# Mutating a minibinder against a DUF985 protein

The target is a DUF985 domain-containing protein from Bacteroidota.

Target sequence: MQKQNDYMKKDASYWIKELKLKPHPEGGHYVETYKSQVYASENEVAQCKNRQQCASLIYYLLNKDECSAFHRLQSDEIWLFHAGSSLNIYLIEPTGNLRIEKLGSQPDREENLQVFVPANTWFAAELNQKDSYGLMSCLVSPGFEWQQFELAEKNKLLQEFPKHTVLINRLCKEKIN

Starting minibinder: MDDRIVDRMNRKQLWKQLLKLLDRDDISDEEQERIVNVMQALRSGDASEEEAKELIKEILRRR

Structure prediction before any mutation:
Amino acid sequence: MQKQNDYMKKDASYWIKELKLKPHPEGGHYVETYKSQVYASENEVAQCKNRQQCASLIYYLLNKDECSAFHRLQSDEIWLFHAGSSLNIYLIEPTGNLRIEKLGSQPDREENLQVFVPANTWFAAELNQKDSYGLMSCLVSPGFEWQQFELAEKNKLLQEFPKHTVLINRLCKEKIN
Amino acid sequence: MDDRIVDRMNRKQLWKQLLKLLDRDDISDEEQERIVNVMQALRSGDASEEEAKELIKEILRRR
């Protein structure tokens, strides 16, 4: 009974150990599990790099109060739910309008198993249950490169989108001073 | 490659340089964790800029 209890009870540390997850600069933990060996043509990629891999895939985990802080990529990103708490994904559209997508396992509660984040969109995510974890995959196309990753500067984002001040202050994890 | 260039980098430039290092093919898993930990500390204000400068110089000197 005790052994079955331990086996049935999964937490963040279980997934970090079993999937060999590493810290992520934006928050949480991740590991890259796939990087395509198929390359996009230079003429078909907006960014002028010689060739970029067509796709990459990570496991991504948030625990408790951890968040994916506001950031953007020059690639499309799809979040795919696996386990744990549902998440809110906050997208600030180019118009300045806020769109909120819920990633989770319960479509009858307006949760999506997949959420699409278009290229060059500021977005952040946090768990809905702050005493739990969330495990997902993130597919990036064209393939992820750290040079395309832009973490939001809080003051700049506040100046650009003053309508979303409360959200930006919560989900830009810069230390103020 | 010049240490003097790294020594003059401000916090934003150090962050971008650390991101570039993460894209290198020759970064071990252990080195990646070191880079990310320094980046998280730099972002939160916990690590000194000197720690980031020394890590960048260490990795760049290898080749």

All structures and binding changes described here are a computer model's predictions, not laboratory observations.

## 1. D29E/A41S

D29E/A41S was disfavored by the calculation. In the binder's third helix, D29 had formed a salt bridge with target K22, while A41 had no steady contact. Glutamate keeps the charge but adds length, which may have spoiled the pairing. The mutant could not be docked reliably, so the starting sequence remained the working design.

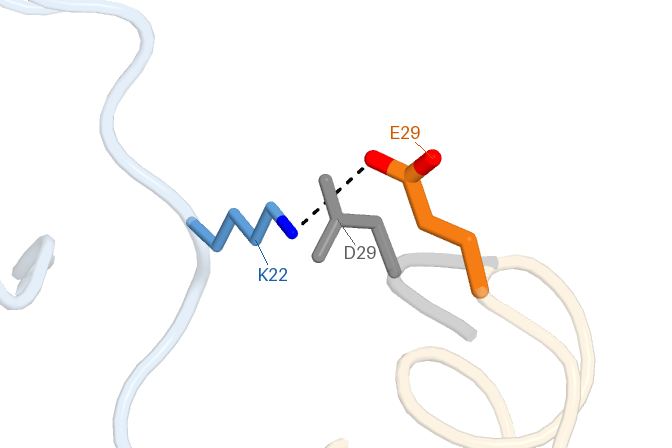
D29E beside target K22, with the old side chain in gray, the new one in orange and the target in blue. The close-ups each come from a single predicted structure, whose polar contacts are dashed; the discussion ignores those that don't recur across predictions.

## 2. K12H/E33M

The calculation disfavored K12H/E33M. K12, in the binder's second helix, had paired with target E153 while sitting near the like-charged K156, and binder E33 had rested on target P23. Mostly neutral histidine would weaken that salt bridge, but the new binding mode was too uncertain to confirm this.

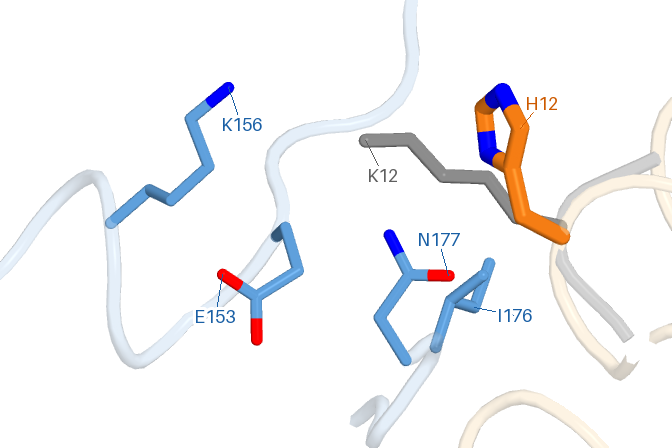
K12H with target E153, K156, I176 and N177.

## 3. W15F/Q32V

W15F/Q32V was disfavored and gave no dependable complex. Binder W15 had covered target P25 and L151, and binder Q32 had hydrogen-bonded to target K22 and Y30. Phenylalanine offers a smaller ring and valine has no polar group, so either could have been costly.

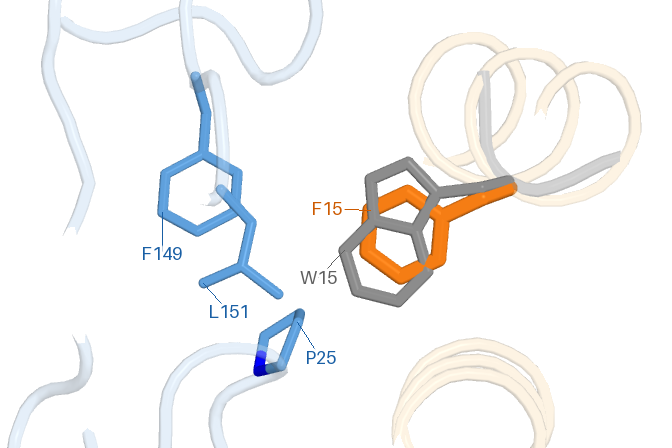
W15F laid onto the earlier pose, near target P25, F149 and L151.

## 4. D29A/R43I

D29A/R43I was also disfavored, with its placement unresolved. Alanine removed the charge facing target K22. Binder R43, in the third helix, had hydrogen-bonded to the backbone of target P25 and E26 and lain against L151 and K173. Isoleucine's side chain cannot donate such bonds.

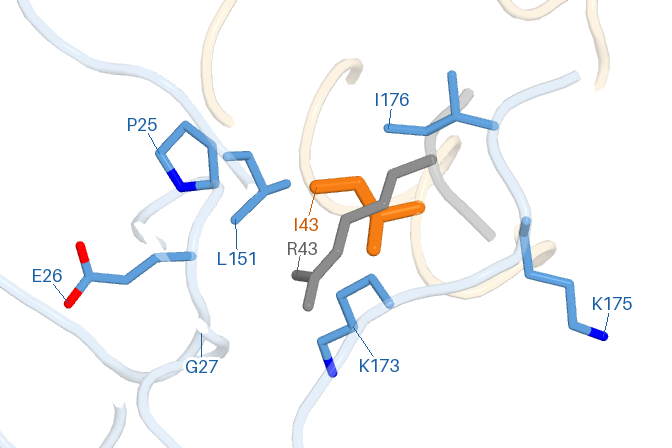
R43I among target P25, E26, L151 and K173.

## 5. L19Q/E33A

The calculation disfavored L19Q/E33A and could not position it with confidence. L19, in the binder's second helix, had nestled against target W146 and F149, an aromatic patch that probably suits polar glutamine poorly. Alanine also left less side chain to meet target P23.

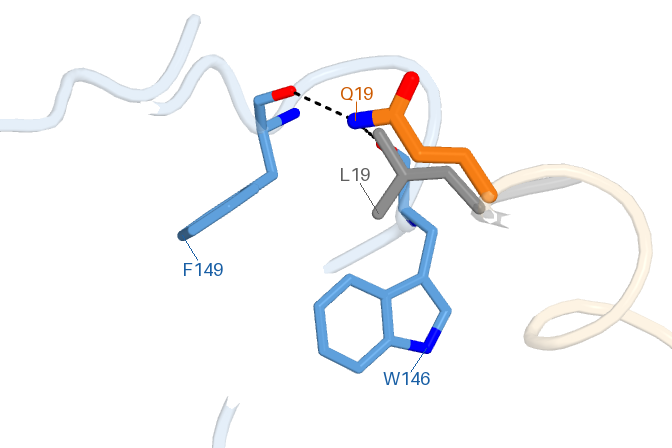
L19Q beside target W146 and F149.

## 6. E33D/R43E

E33D/R43E came out disfavored. It shortened the binder residue touching target P23 and reversed the charge at position 43. Glutamate cannot replace arginine's hydrogen bonds to backbone carbonyls and might repel target E26, though no trustworthy structure emerged to show it.

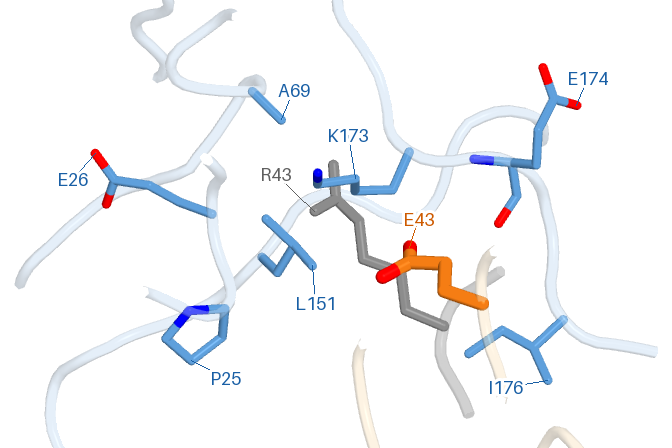
R43E near target P25, E26, K173 and E174.

## 7. L19V/L22I

L19V/L22I was disfavored by the calculation, with no clear docking. Both binder leucines had touched target W146, and L19 had also reached F149. The replacements are still hydrophobic, but they branch close to the backbone, which may fit these rings and the binder's helix less well.

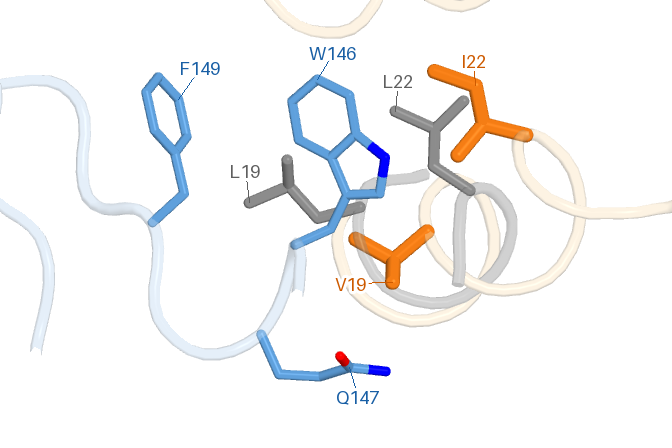
L19V/L22I facing target W146, Q147 and F149.

## 8. Q32E/V36T

The calculation favored Q32E/V36T, which became the working design. Binder Q32 had hydrogen-bonded to target K22 and Y30; glutamate kept the Y30 bond and formed a salt bridge with K22.

One turn along, binder V36 had sat against target P23, H24 and P25. Threonine, similar in shape, stayed on P25 and added a hydrogen bond to the P23 backbone. Both mutations plausibly helped by matching polar groups on the target, but their shares could not be separated.

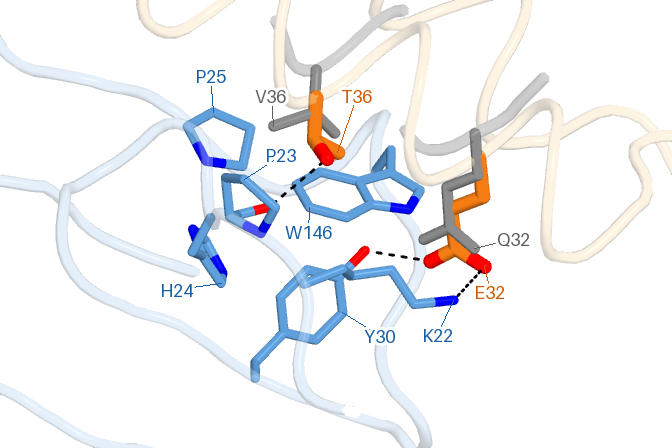
Q32E/V36T with target K22, P23, H24, P25 and Y30.

## 9. L22F/D23P

L22F/D23P was strongly disfavored, and its position on the target was uncertain. Binder L22 had touched target W146, while D23 had hydrogen-bonded to the backbone of target W146 and Q147. Proline cannot make those bonds and tends to disrupt helices, and phenylalanine may have crowded W146.

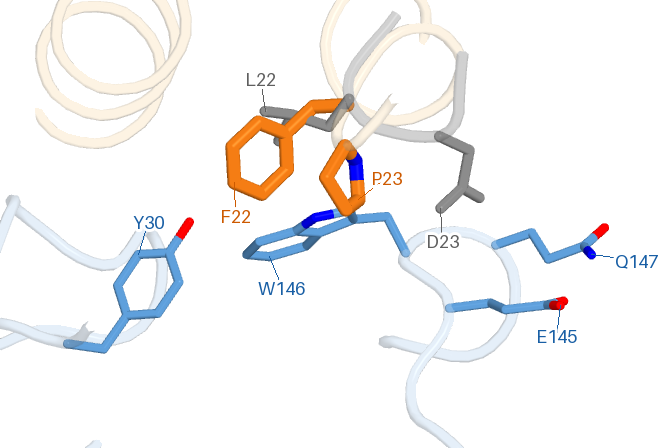
L22F/D23P laid onto the earlier pose, near target E145, W146 and Q147.

## 10. R11L/L22Y

The calculation heavily disfavored R11L/L22Y and found no convincing complex. Binder R11 had leaned on target I176, a contact leucine might seem to suit. A second aromatic at binder position 22 again hinted that rigid rings fit poorly beside target W146, though neither was tested alone.

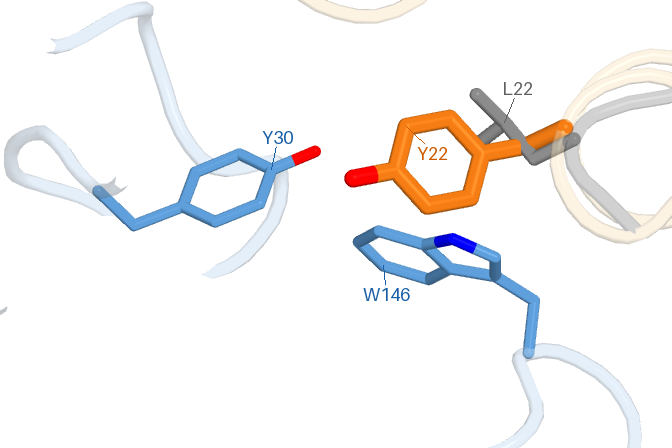
L22Y laid onto the earlier pose, near target Y30 and W146.

## 11. T36H/L42V

T36H/L42V was disfavored by a wide margin. Binder T36 had fitted against target P25 and bonded to the P23 backbone, whereas binder L42 had only grazed target K175 and I176. Histidine's bulk is the likelier culprit, although the mutant's placement was unreliable.

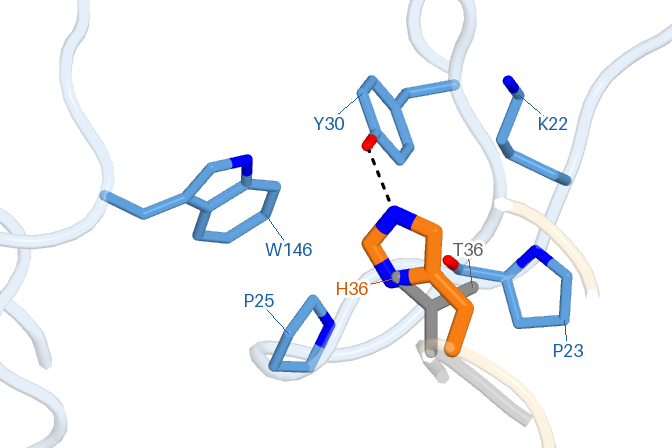
T36H near target K22, P23 and P25.

## 12. L22D/E32D

L22D/E32D was sharply disfavored and had no well-defined binding mode. One aspartate put a charge where leucine had covered target W146. The other kept the charge at binder position 32, but may have been too short to reach both target K22 and Y30.

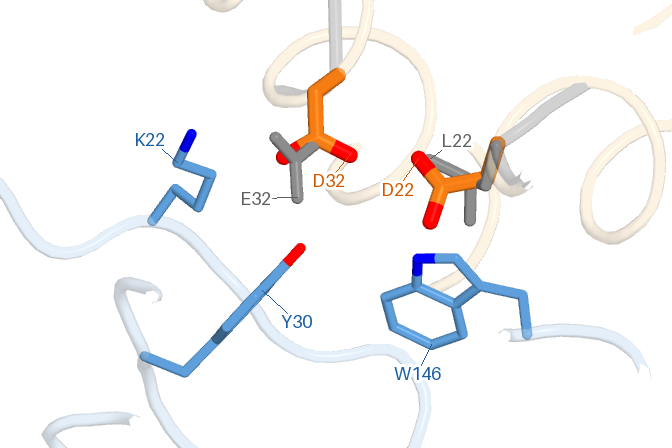
L22D/E32D laid onto the earlier pose, near target K22, Y30 and W146.

## 13. K12V/E32Q

The calculation strongly disfavored K12V/E32Q, leaving its docking in doubt. Binder K12 had been paired with target E153, and binder E32 with target K22. Neutralizing both removed the charges for two salt bridges at once, a plausible reason for the drop.

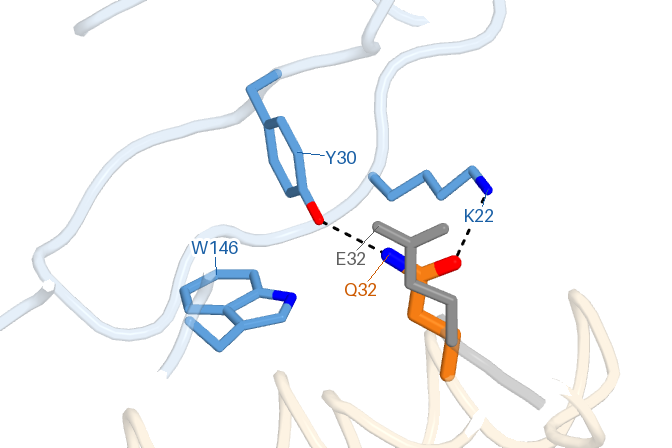
E32Q with target K22, Y30 and W146.

## 14. L18Y/L22M

L18Y/L22M was strongly favored by the calculation and became the working design. L18, in the binder's second helix, had made no steady contact, but tyrosine reached target P25. Aromatic rings often stack well on proline.

Binder M22 kept leucine's contact with target W146, and its flexible, unbranched chain may fit where isoleucine and the rings would not. Binder D29 also regained its salt bridge to target K22, while L19 lost touch with target F149. The gain belonged to the pair, since neither mutation was tried alone.

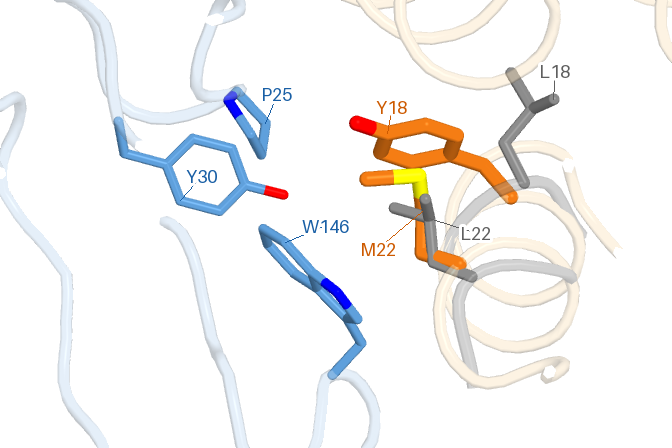
L18Y/L22M with target P25, Y30 and W146.

## 15. D23E/E32Q

D23E/E32Q was neither favored nor disfavored, and was not carried forward. Binder E23 kept aspartate's hydrogen bond to the target W146 backbone, lost the one to Q147 and touched E145. Binder Q32 gave up the Y30 bond and traded the salt bridge with target K22 for a hydrogen bond.

The backbone of binder M22 gained a bond to target W146, perhaps compensating. In this setting, the charge at position 32 was not essential.

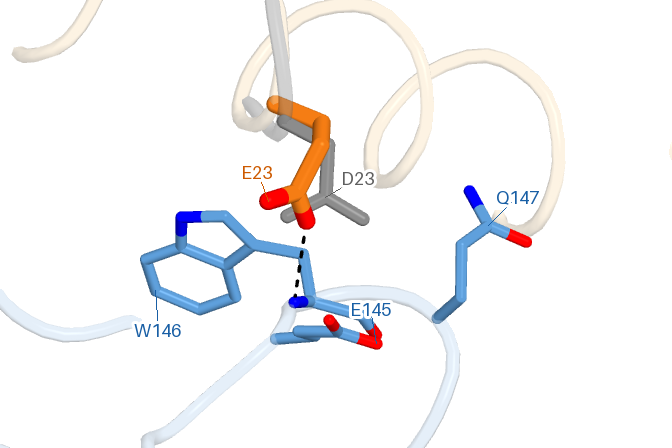
D23E beside target E145, W146 and Q147.

## 16. W15F/D29E

The calculation disfavored W15F/D29E by a large margin. Binder W15 had spanned target P25 and L151, but phenylalanine touched I176 instead. Binder E29 lost aspartate's salt bridge to target K22, and Y18 came away from target P25. Both mutations had appeared in earlier disfavored designs, suggesting that size matters even when the chemistry is conserved.

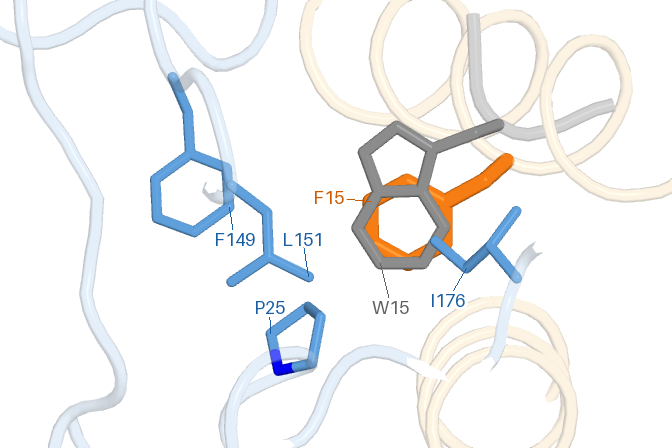
W15F with target P25, F149, L151 and I176.

## 17. K20E/E32A

K20E/E32A was heavily disfavored and could not be placed reliably. Binder K20 had only brushed target Q147, while E32 had engaged target K22 and Y30. Unlike glutamine, alanine can bond to neither, which may explain the loss, though the charge reversal at position 20 could also have contributed.

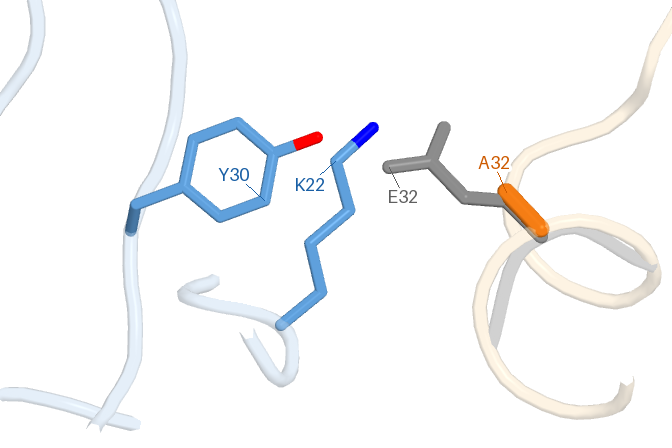
E32A laid onto the earlier pose, near target K22 and Y30.

## 18. D23W/T36S

D23W/T36S was strongly disfavored by the calculation. Binder W23 lay against target W146 and Q147 but lost aspartate's hydrogen bonds to their backbone. Binder S36 bonded to the target P23 backbone, yet no longer touched H24 as threonine had.

Binder W15 and Y18 both left target P25, and the salt bridge from D29 to target K22 disappeared. New contacts elsewhere, including binder K16 with target E153, apparently did not compensate.

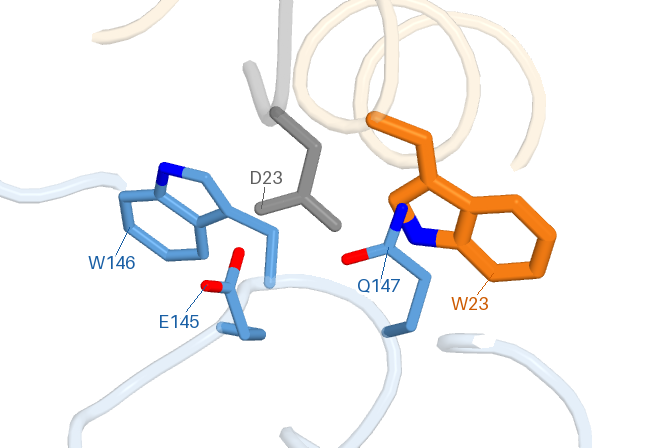
D23W against target E145, W146 and Q147.

## 19. L19Y/E33T

The calculation favored L19Y/E33T, making it the working design. Binder L19 had been touching only target W146, whereas tyrosine reached both W146 and F149. A larger aromatic side chain plausibly covers this patch better.

Binder T33 preserved glutamate's contact with target P23, so its contribution was unclear. The gain came despite binder W15 leaving target P25 and R43 losing a salt bridge to target E174.

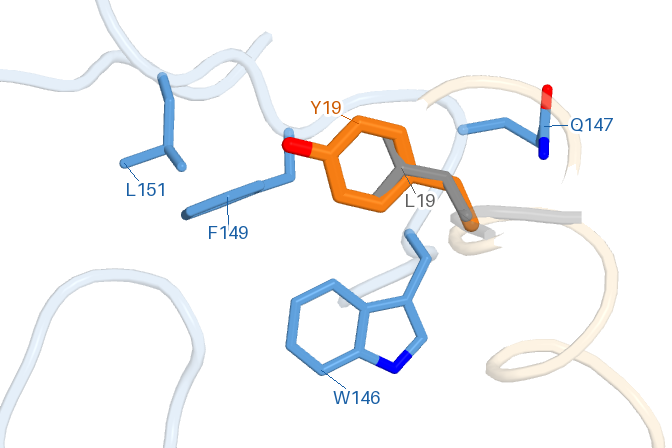
L19Y with target W146, Q147, F149 and L151.

## What the predictions favor

The best design carried L18Y/L19Y/L22M/Q32E/E33T/V36T. It had a confidently modelled interface and was predicted to bind far better than the starting sequence.

Final sequence: MDDRIVDRMNRKQLWKQYYKLMDRDDISDEEETRITNVMQALRSGDASEEEAKELIKEILRRR

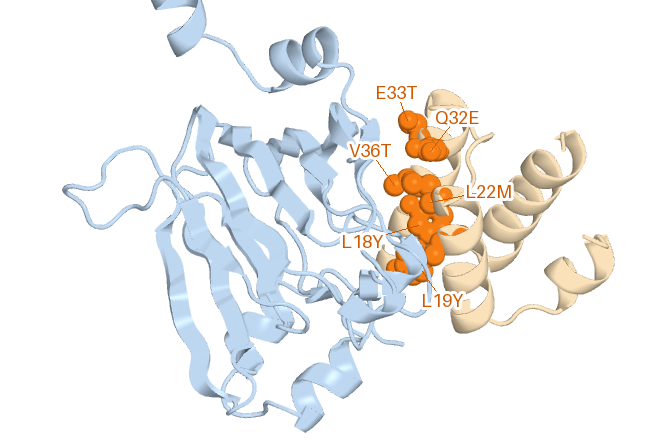
The final complex, with the target in pale blue, the binder in pale orange and the mutated side chains as orange spheres.

Because mutations came in pairs, preferences at single positions are inferences. On the binder's second helix, the predictions favor broad hydrophobic coverage: tryptophan at 15 for target L151, tyrosine at 18 for P25, tyrosine at 19 for W146 and F149, and flexible methionine at 22 for W146. Position 23 suits an acid that accepts hydrogen bonds from the target backbone at W146 and Q147.

On the third helix, they favor aspartate at 29 and glutamate at 32 around target K22, with glutamine sometimes tolerated at 32. Threonines at 33 and 36 fit the target's P23 to P25 stretch, where binder Q40 adds a hydrogen bond to the H24 backbone. Arginine at 43 supplies reach and hydrogen bonds, finally to the backbone of target A152 and C172.

The calculations argue against shrinking binder position 15 or 19, placing a ring or an acid at 22, putting proline or tryptophan at 23, shortening 32, adding bulk at 36, or giving up K12, D29 or R43.